# Fitting a Minibinder to a Transporter's ATP-Binding Protein

A tryptophan, with its broad, flat indole ring, is the most distinctive residue of this binding site. It belongs to the target, a quaternary amine transport ATP-binding protein, and facing it is a 65-residue minibinder made of two helices.

The target sequence: MIEFKDVSKSFKDKKVLDNVSFNIEEGEFICIIGGSGCGKTTALKMINKLILPTDGTIYVNGKDISKENEIELRRNIGYVIQQTGLFPHMTVRENIELIPKIKNKRNKEKEGKKEEAEKLLENVRNVLTMVGLDPDEYMDKYPVQMSGGQQQRVGVARAFASNPDIILMDEPFSALDPITRNQLQDELVALQDKLRKTIVFVTHDMGEAIKLADRICILNEGKIQQFDTPEQILKHPANDFVLNFVGKKRIWDSPELIKAEDIMIENPIVCISRLKAIKAQNIMREHRVDSLMVIDENRKFLGKVYASDASLEVNRTKRVLDIMDTNCVSVSPRDSIVDVLNKAKEFNMYTIPVVDNEKLVGLITKSTLVTALSKKYDESEVE

The starting binder: GEAERQERKRDLRKPIKLAKLVKHGLYTVKGDFIRQGDARMAAEADLLGRMFERAIAKRERELAQ

A model of the two together, with the target as the first chain:
């Protein structure tokens, strides 16, 4: 969909982008993030041909945009800037209709003027409703009559109004209060899920990028440091810059990203169901555990046997199969720490098997949970 | 609309609710380690719980502004 191939940009001997290469797939939501002056806004402006690269090539749909007519290119791009960019002498309706009217004129097709106006008005109503503004209340207002947040909602509506394939957004929510920002973020995710537009979103806020993006492109001093999913960036930062930039403390803001597989013991102490209860008791005594996970020959999880039951005189000659608890609560490797803790609380237990396709793949205990989380924290604080 | 307003309120509070669940779980685990006499693991659970407290306080301040 969008490709940068060895792209560089310099301004008065300052290299802002330095040999940058990446691809964006159709329908993908990409955030470009980095500190002030890292080149993120420059990259966005080059896709829209607002500025030209110094070296390298940018492709859109396989076509070198340096050879494309900029009017044809921009016909299919919606653009949202940090400052709202609404024309102050135009109403909300007039701002939203501007690009769709230009598209209709260039197609050199004139259906009835009344029918065209009705279609344009319906589209204005739809995009205003989409961004949470009552069309009847707002469409005839001028920008000066509106808050910054309301103006920004109109800017987003305008970007979608021409039904483009590509939407470019330059810090569109940076000036908004946290409540309005979160609402617009949620609405944008829902809208992208429905419309499957390709979105390139520039931000300086890691929390915003984690919330919105399919992948995040982290820039520093004009170079890509890492380009991965939010999960990969948080779990496996590519270098020390990324590690420090995302901050290990951000996992405290998004606990749902910590999965059972990240905190489990992969080789828990187990026994087979046909084992005699007295042998299971000896295993538990030797390893100083109160229970064992019970499996079959194929590592299928069958249940849990307790030391209290295995130690009973009446059970001495019985097999684990005969005394095990088959109603064990388990979690998937993909379940979050929140899911694990909820199940632990609900069932008053903190020894939880991790099961994938009926097979035992791990175990979570109070100690392993604390140790795994402490290791992630210690890596942040030792530096 | 009203449905959208209610969804927005729920979405803004979800990260706080999740972090409070983790914090509460960690303090429960801390209490268990204290009863077992495992002071080291109790201290680690306490430290982690306080990290989540700071994250919750940060988010609550952001909502109030």
């Amino acid at each position: 969909m969008i490709e940068f191939k060895d792209v560089s940009k310099s301004f008065k001997d300052k290299k802002v982008l330095d040999n940058v290469s990446f691809n964006i797939e159709e329908g993908e939501f990409i955030c470009i993030i980095g500190g002030s002056g890292c080149g993120k806004t420059t990259a966005l402006k080059m896709i829209n041909k607002l500025i030209l690269p110094t070296d390298g090539t940018i492709y859109v749909n396989g076509k070198d945009i340096s050879k494309e007519n900029e009017i044809e290119l921009r016909r299919n791009i919606g653009y949202v800037i940090q400052q709202t960019g609404l024309f102050p002498h135009m109403t909300v309706r007039e701002n939203i209709e501007l690009i769709p009217k230009i598209k209709n004129k260039r197609n050199k097709e004139k259906e009835g003027k009344k029918e065209e106006a009705e279609k344009l008005l319906e589209n204005v109503r739809n995009v205003l409703t989409m961004v949470g503004l009552d069309p009847d209340e707002y469409m005839d207002k001028y920008p000066v009559q509106m808050s910054g947040g309301q103006q920004q909602r109109v800017g987003v509506a305008r970007a979608f109004a021409s039904n483009p394939d590509i939407i470019l957004m330059d810090e569109p929510f940076s000036a908004l209060d946290p409540i309005t920002r979160n609402q617009l973020q949620d609405e944008l995710v829902a809208l992208q899920d429905k419309l499957r537009k390709t979105i390139v979103f520039v931000t300086h806020d890691m929390g915003e990028a984690i919330k919105l993006a399919d992948r995040i492109c982290i820039l520093n001093e004009g170079k890509i440091q890492q380009f991965d999913t939010p999960e990969q960036i948080l779990k496996h930062p590519a270098n020390d810059f990324v590690l420090n930039f995302v901050g290990k403390k951000r996992i405290w803001d998004s606990p749902e990203l910590i999965k059972a597989e990240d905190i489990m013991i992969e080789n828990p102490i187990v026994c087979i169901s046909r084992l005699k209860a007295i042998k299971a008791q000896n295993i538990m005594r030797e390893h100083r555990v109160d229970s064992l996970m019970v499996i079959d020959e194929n590592r299928k999880f069958l249940g849990k046997v307790y030391a209290s039951d295995a130690s009973l005189e009446v059970n001495r000659t019985k097999r684990v199969l005969d005394i095990m608890d088959t109603n064990c609560v388990s979690v998937s490797p993909r379940d979050s720490i929140v899911d694990v803790l909820n199940k632990a609380k609900e069932f008053n237990m903190y020894t939880i098997p991790v099961v994938d396709n009926e097979k035992l793949v791990g175990l979570i205990t109070k100690s392993t949970l604390v140790t795994a989380l402490s290791k992630k924290y210690d890596e942040s604080e030792v530096e | 609309g009203e449905a959208e307003r209610q969804e927005r309120k729920r979405d803004l509070r979800k990260p706080i609710k999740l972090a409070k669940l983790v914090k509460h779980g960690l303090y429960t685990v801390k209490g268990d380690f204290i009863r077992q006499g495992d002071a080291r693991m109790a201290a680690e659970a306490d430290l982690l719980g306080r990290m989540f407290e700071r994250a919750i306080a940060k988010r609550e301040r952001e909502l109030a502004q």

All structures and outcomes here are computed rather than measured, and real binding may differ.

At the start, the binder's second helix gathers Leu48, Met51, Phe52 and Ala55 around that tryptophan, Trp252. The first helix runs past the target's Val338, Leu341 and Tyr350 toward its Lys366. Each round mutates the best binder so far, called the baseline, and is judged against it.

## The first helix, from the margin to the middle

What verdict describes the predicted effect of Leu12→Trp on binding? None. Leu12, early in the binder's first helix, has no lasting contact with the target. Tryptophan reaches the target's Asn182 and Gln183, but the binder shifts, and its Arg59 loses a salt bridge to the target's Asp253. The new contact may simply offset the lost one. The starting design remains the baseline.

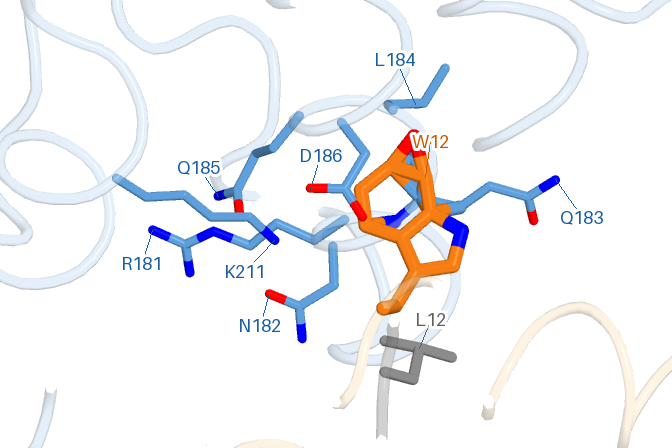
Leu12→Trp, with the old side chain in gray, the new one in orange and target residues, including Asn182 and Gln183, in blue. These views use one predicted model apiece and draw its polar contacts as dashes; the description keeps to bonds found in a majority of the models.

Compared with the baseline, does Gly25→Phe improve binding? Yes, predicted binding improves. Glycine has no side chain, and from this spot in the first helix it only grazes the target's Leu341 and Tyr350. Phenylalanine rests against both and extends to Leu369, Val370 and Leu373. The likely explanation is that its ring covers a nonpolar patch that glycine leaves open, shielding it from water.

The binder also resettles. Its Leu21 meets the target's Leu341, its His24 meets Lys345, its Val22 trades Pro255 and Leu341 for Leu373, and its Leu18 leaves Val338. Phe25 is carried forward.

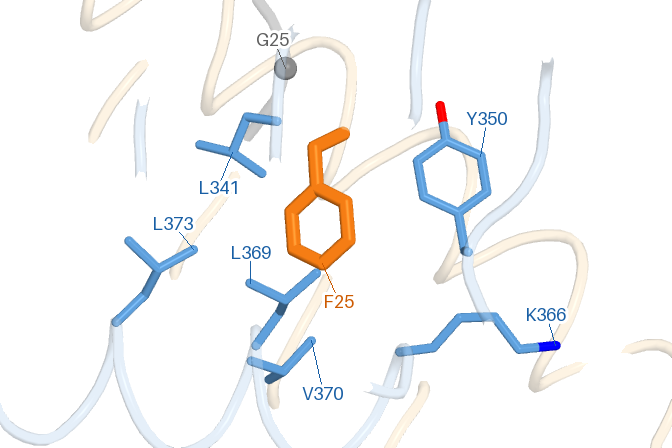
Gly25→Phe among the target's Leu341, Tyr350, Leu369, Val370 and Leu373.

## The start of the second helix and the binder's tip

Is Met41→Glu an upgrade or a downgrade for binding? A downgrade, by prediction. Met41, near the start of the binder's second helix, lies against the target's Ser367 and Val370. Glutamate forms a hydrogen bond to Ser367 but gives up that packing. Farther along, the binder's Met51 leaves the target's Asp378, and its Arg59 loses a hydrogen bond to the backbone of Val382. A charged group is costly to pull out of water, and here a hydrogen bond seems poor payment for the nonpolar contact lost. Met41 stays.

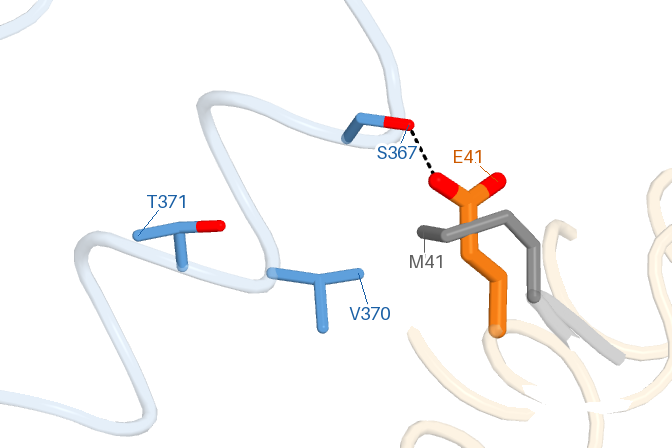
Met41→Glu beside the target's Ser367, Val370 and Thr371.

If we swap in Ala3→Leu, does the binder hold on any differently? Not really; the modelled hold is about the same. Ala3, at the binder's tip, only brushes the target's Asp177 and Ile179, and leucine finds no steady partner. Extra hydrophobic surface presumably achieves little with nothing to lie against. The baseline is unchanged.

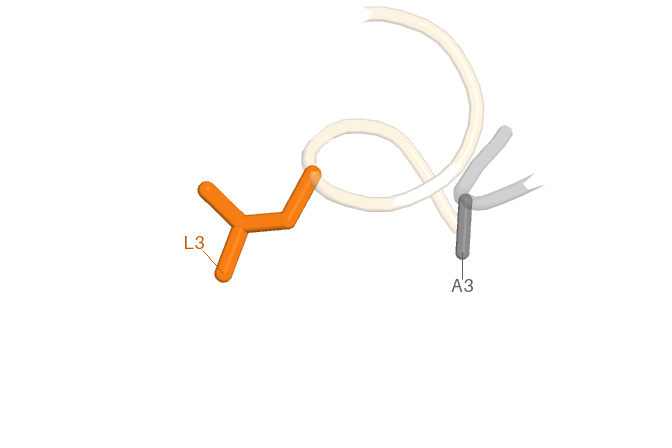
Ala3→Leu, with the old binder laid onto the new pose and no target residue near enough to draw.

## Around the target's Tyr350, Lys366 and Val370

Does Val29→Asp + Glu44→Leu + Lys58→Asn favor binding or disfavor it? It strongly disfavors predicted binding. In the baseline, the binder's Val29 sits against the target's Tyr350 and Lys366. On the second helix, its Glu44 touches Val370 and hydrogen-bonds to Ser374, while its Lys58 hardly reaches Glu383.

The variant cannot be placed reliably on the target, so we have no new contacts to read. Aspartate may put a charge where a nonpolar group is needed, and leucine's side chain cannot make glutamate's hydrogen bond, but this round cannot separate the causes. None of the three mutations is kept.

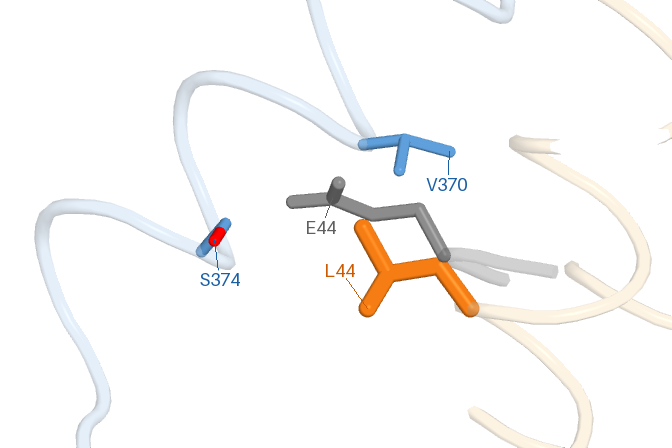
Glu44→Leu near the target's Val370 and Ser374, with the variant laid onto the earlier design's pose.

What is the word for the expected effect of Phe33→Asp on binding? Decline, and a steep one. Phe33, late in the binder's first helix, leans on the target's Lys366. An acid might seem a natural partner for lysine, yet this variant also has no dependable placement. Remember that lysine carries its charge at the end of a long hydrocarbon stem. The ring probably lies along that stem, which short, charged aspartate would cover poorly. Phe33 stays.

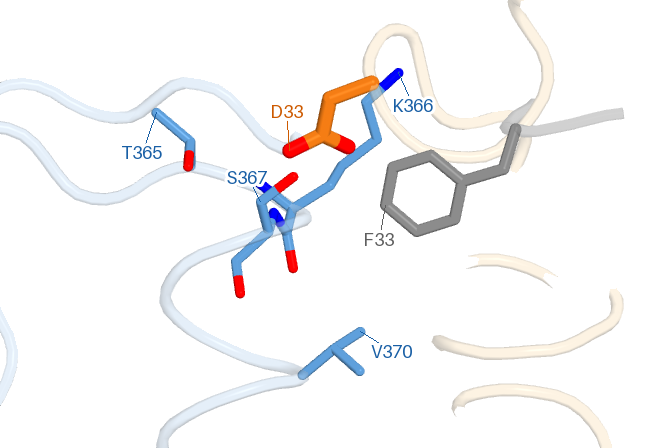
Phe33→Asp near the target's Lys366, Ser367 and Val370, with the variant laid onto the earlier design's pose.

Does Glu4→Asp + Arg10→Leu + Phe25→His improve on the baseline? No, computed binding declines. Early in the first helix, the binder's Glu4 only skims the target's Pro178, and Asp4, Arg10 and Leu10 all lack steady contacts. At position 25, histidine keeps the target's Leu341 and picks up Lys345, but lets go of Tyr350, Leu369, Val370 and Leu373.

The binder shifts, and its Met51 and Arg59 part from the target's Asp378 and Val382, respectively. A smaller, more polar ring on a nonpolar patch is the likeliest cause, although histidine is not tested alone. The baseline stands.

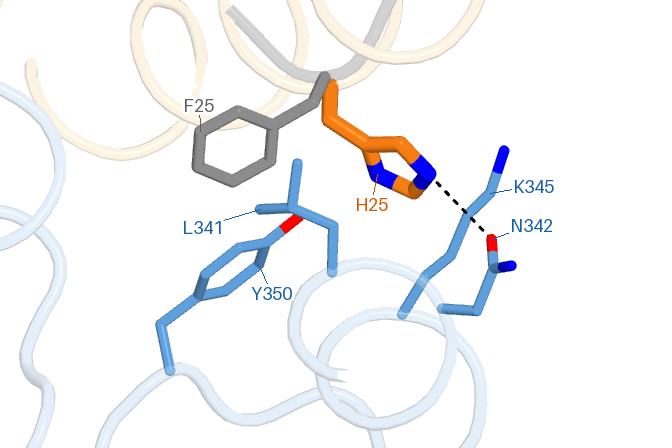
Phe25→His with the target's Leu341, Asn342, Lys345 and Tyr350, the old binder laid onto the new pose.

## Beside the target's Trp252

Is Pro15→Gln a step up or a step down? A large step up in predicted binding. The binder's Pro15 already touches the target's Trp252. Glutamine preserves that contact and adds a hydrogen bond to the neighboring Asp253, whose carboxylate is a good partner for an amide.

There may be a second benefit. Proline lacks the backbone NH that a helix uses for its own hydrogen bonds, so replacing it could steady the first helix. We cannot tell how much each effect contributes. Gln15 joins Phe25 in the baseline.

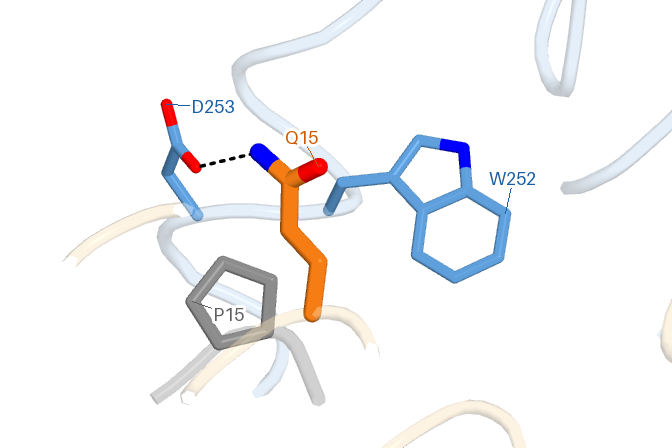
Pro15→Gln beside the target's Trp252 and Asp253.

## Between the target's Lys366 and Leu341

With Asp32→Met swapped in, does the binder's grip change? Hardly; it is predicted to be much as before. Asp32, late in the binder's first helix, touches the target's Lys366 and forms a salt bridge with it. Methionine gives up the charge pairing but lies against both Lys366 and Tyr350. Meanwhile the binder's Gln36 gains a hydrogen bond to Lys366, its Phe33 reaches Ser367, and its Met51 leaves Tyr377. This looks like an even trade, and Asp32 is retained.

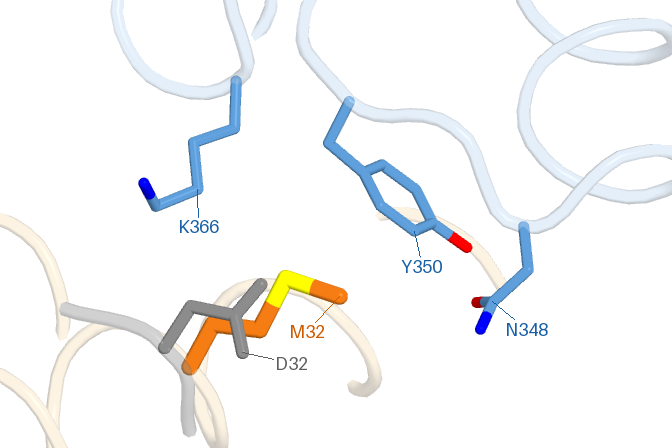
Asp32→Met with the target's Asn348, Tyr350 and Lys366.

Does Leu21→Tyr work for binding or against it? Heavily against it, in the prediction. Leu21, midway along the binder's first helix, nestles against the target's Leu341 and Asn342. Tyrosine loses both and meets Lys345 instead. Its long, rigid ring and polar hydroxyl may be unable to settle where leucine does. The baseline keeps Leu21.

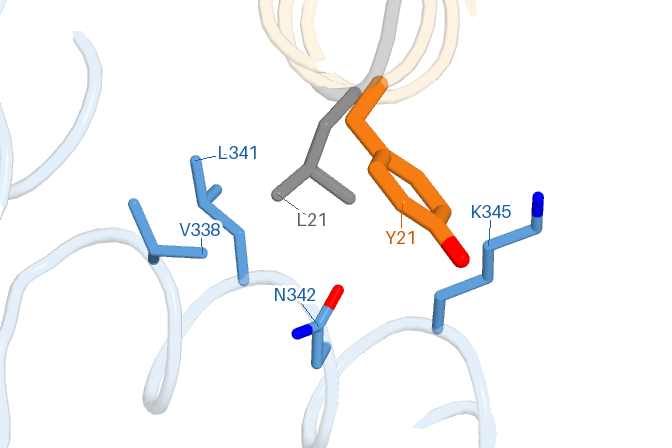
Leu21→Tyr facing the target's Val338, Leu341, Asn342 and Lys345.

How would you sum up the modelled effect of Phe33→Val on binding? A sharp decline. Where phenylalanine reaches the target's Lys366, valine makes no stable contact. The binder's Phe25 now touches that lysine, but its Val29 loses the target's Tyr350. Since valine is nonpolar, charge alone seems not to explain the earlier aspartate result; the length or flat face of the ring probably matters. Valine is not kept.

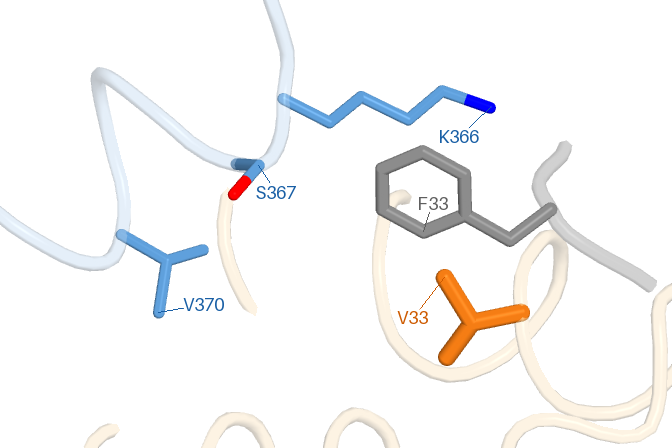
Phe33→Val near the target's Lys366, Ser367 and Val370.

Set beside the baseline, does Leu21→Phe bind better? No, it is expected to bind less well. Phenylalanine keeps leucine's contacts with the target's Leu341 and Asn342 and adds Lys345. But look along the helix: the binder's His24 loses Lys345, its Thr28 loses Tyr350, and its Lys14 loses a hydrogen bond to the backbone of Asp253. A ring here seems to fit at its neighbors' expense. The setback is smaller than with tyrosine, perhaps because there is no hydroxyl to accommodate. Leu21 stays.

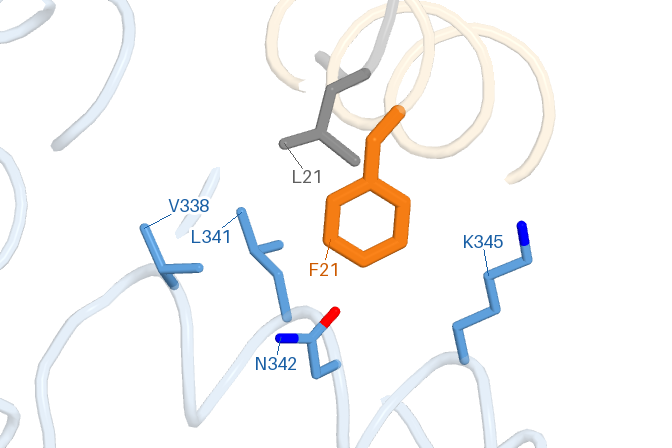
Leu21→Phe facing the target's Val338, Leu341, Asn342 and Lys345.

Is Phe33→Thr an upgrade or a downgrade? A large downgrade in computed binding. Threonine loses the ring's contact with the target's Lys366 and finds no steady replacement. The binder's Val29 slips from the target's Tyr350 to Val370, its Met51 leaves Asp378, and its Arg54 loses a salt bridge to Glu379. Charged, nonpolar and polar replacements have now fared alike, and all are short, which points to reach and surface area as what this position needs. Phe33 remains.

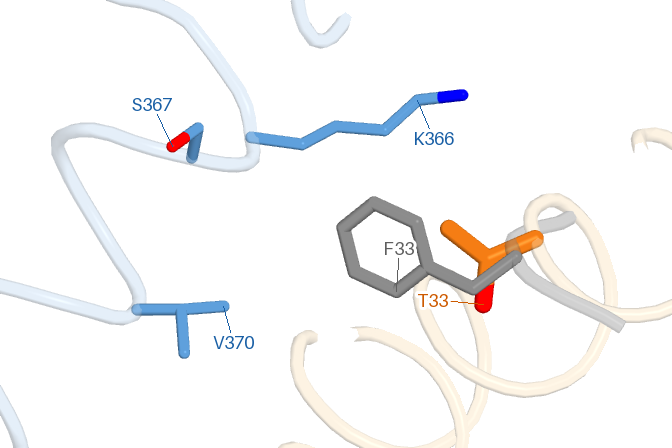
Phe33→Thr near the target's Lys366, Ser367 and Val370.

## Toward the target's Ser374 and Tyr377

If we bring in Leu18→Phe + Gln36→Glu + Leu47→Arg, does the binder hold on differently? Yes, it is predicted to hold on better. In the first helix, the binder's Leu18 touches the target's Trp252 and Pro255; phenylalanine leaves Trp252, keeps Pro255 and extends to Val338 and Tyr377. The binder's Gln36 scarcely meets the target's Lys366, whereas glutamate forms a salt bridge with it. On the second helix, the binder's Leu47 has no steady partner, and arginine just grazes the target's Ser374.

The binder's Lys14 also gains a salt bridge to the target's Glu256, and its Glu44 settles against Ser374. Broader nonpolar contact and charge pairing are both plausible contributors, but no mutation can take sole credit. All three enter the baseline.

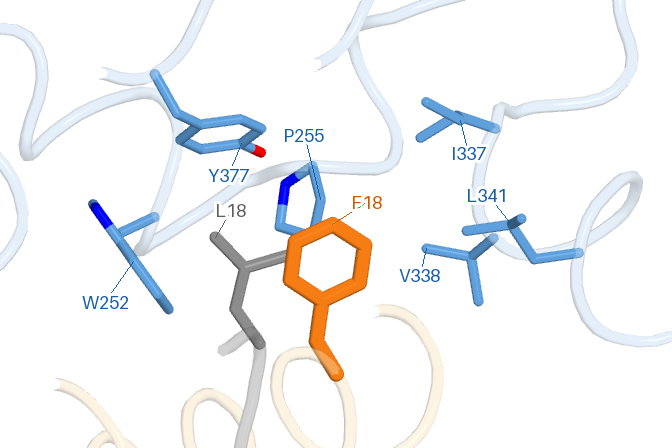
Leu18→Phe among the target's Trp252, Pro255, Val338 and Tyr377.

Does Glu44→Thr favor binding or disfavor it? Neither, the prediction suggests. At this second-helix position, threonine keeps glutamate's contact with the target's Val370 but loses Ser374, hydrogen bond included. The binder's Arg47 now forms a salt bridge with the target's Asp378, which its Leu48 also touches. In exchange, its Met51 leaves Glu379 and Val382, and its Arg54 loses the salt bridge to Glu379. Gains and losses appear to cancel, and Glu44 stays.

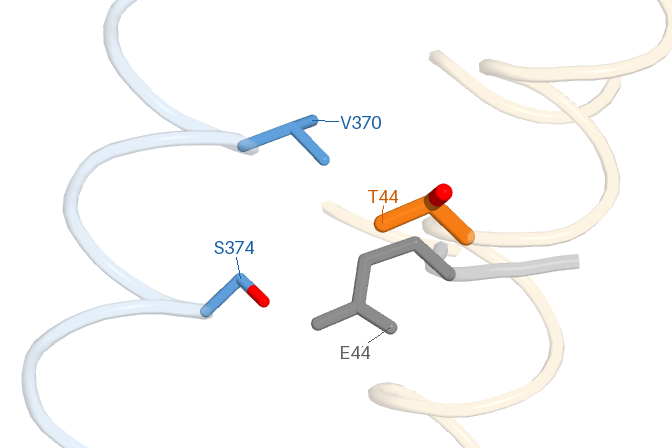
Glu44→Thr beside the target's Val370 and Ser374.

## The whole interface

The best design carries Pro15→Gln + Leu18→Phe + Gly25→Phe + Gln36→Glu + Leu47→Arg. It is predicted to bind far better than the starting design, and its interface is modelled with confidence.

Its sequence: GEAERQERKRDLRKQIKFAKLVKHFLYTVKGDFIREGDARMAAEADRLGRMFERAIAKRERELAQ

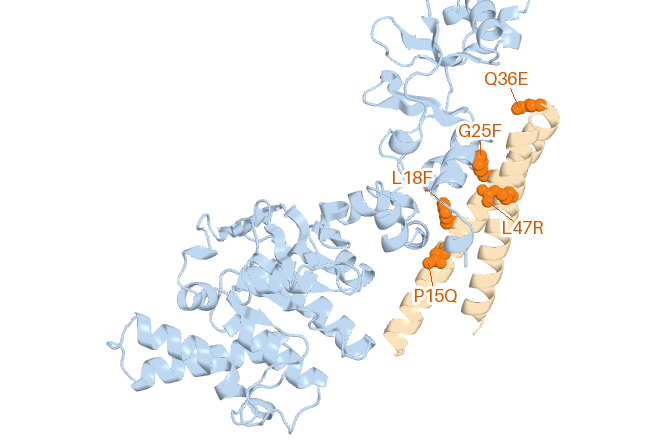
The whole final complex, with the target in pale blue, the binder in pale orange and the side chains that differ from the start as orange spheres.

So what does this target want from a binder? The predictions favor a first helix with phenylalanine at 25 to cover the target's nonpolar patch around Leu341 and Leu373, phenylalanine at 33 to reach Lys366, and glutamine at 15 to touch Trp252 while hydrogen-bonding to Asp253. At binder position 21 they prefer leucine to either ring tried. On the second helix they favor methionine over glutamate at 41, while the binder's Phe52 and Ala55, never varied, continue to flank the target's tryptophan.

The binder's Phe18, Glu36 and Arg47 are favored as a group, and positions 32 and 44 look more forgiving, accepting methionine and threonine respectively. The predictions argue against proline at 15, aromatic bulk at 21, glycine and probably histidine at 25, short side chains at 33 and an acid at 41, with a less certain warning against an acid at 29.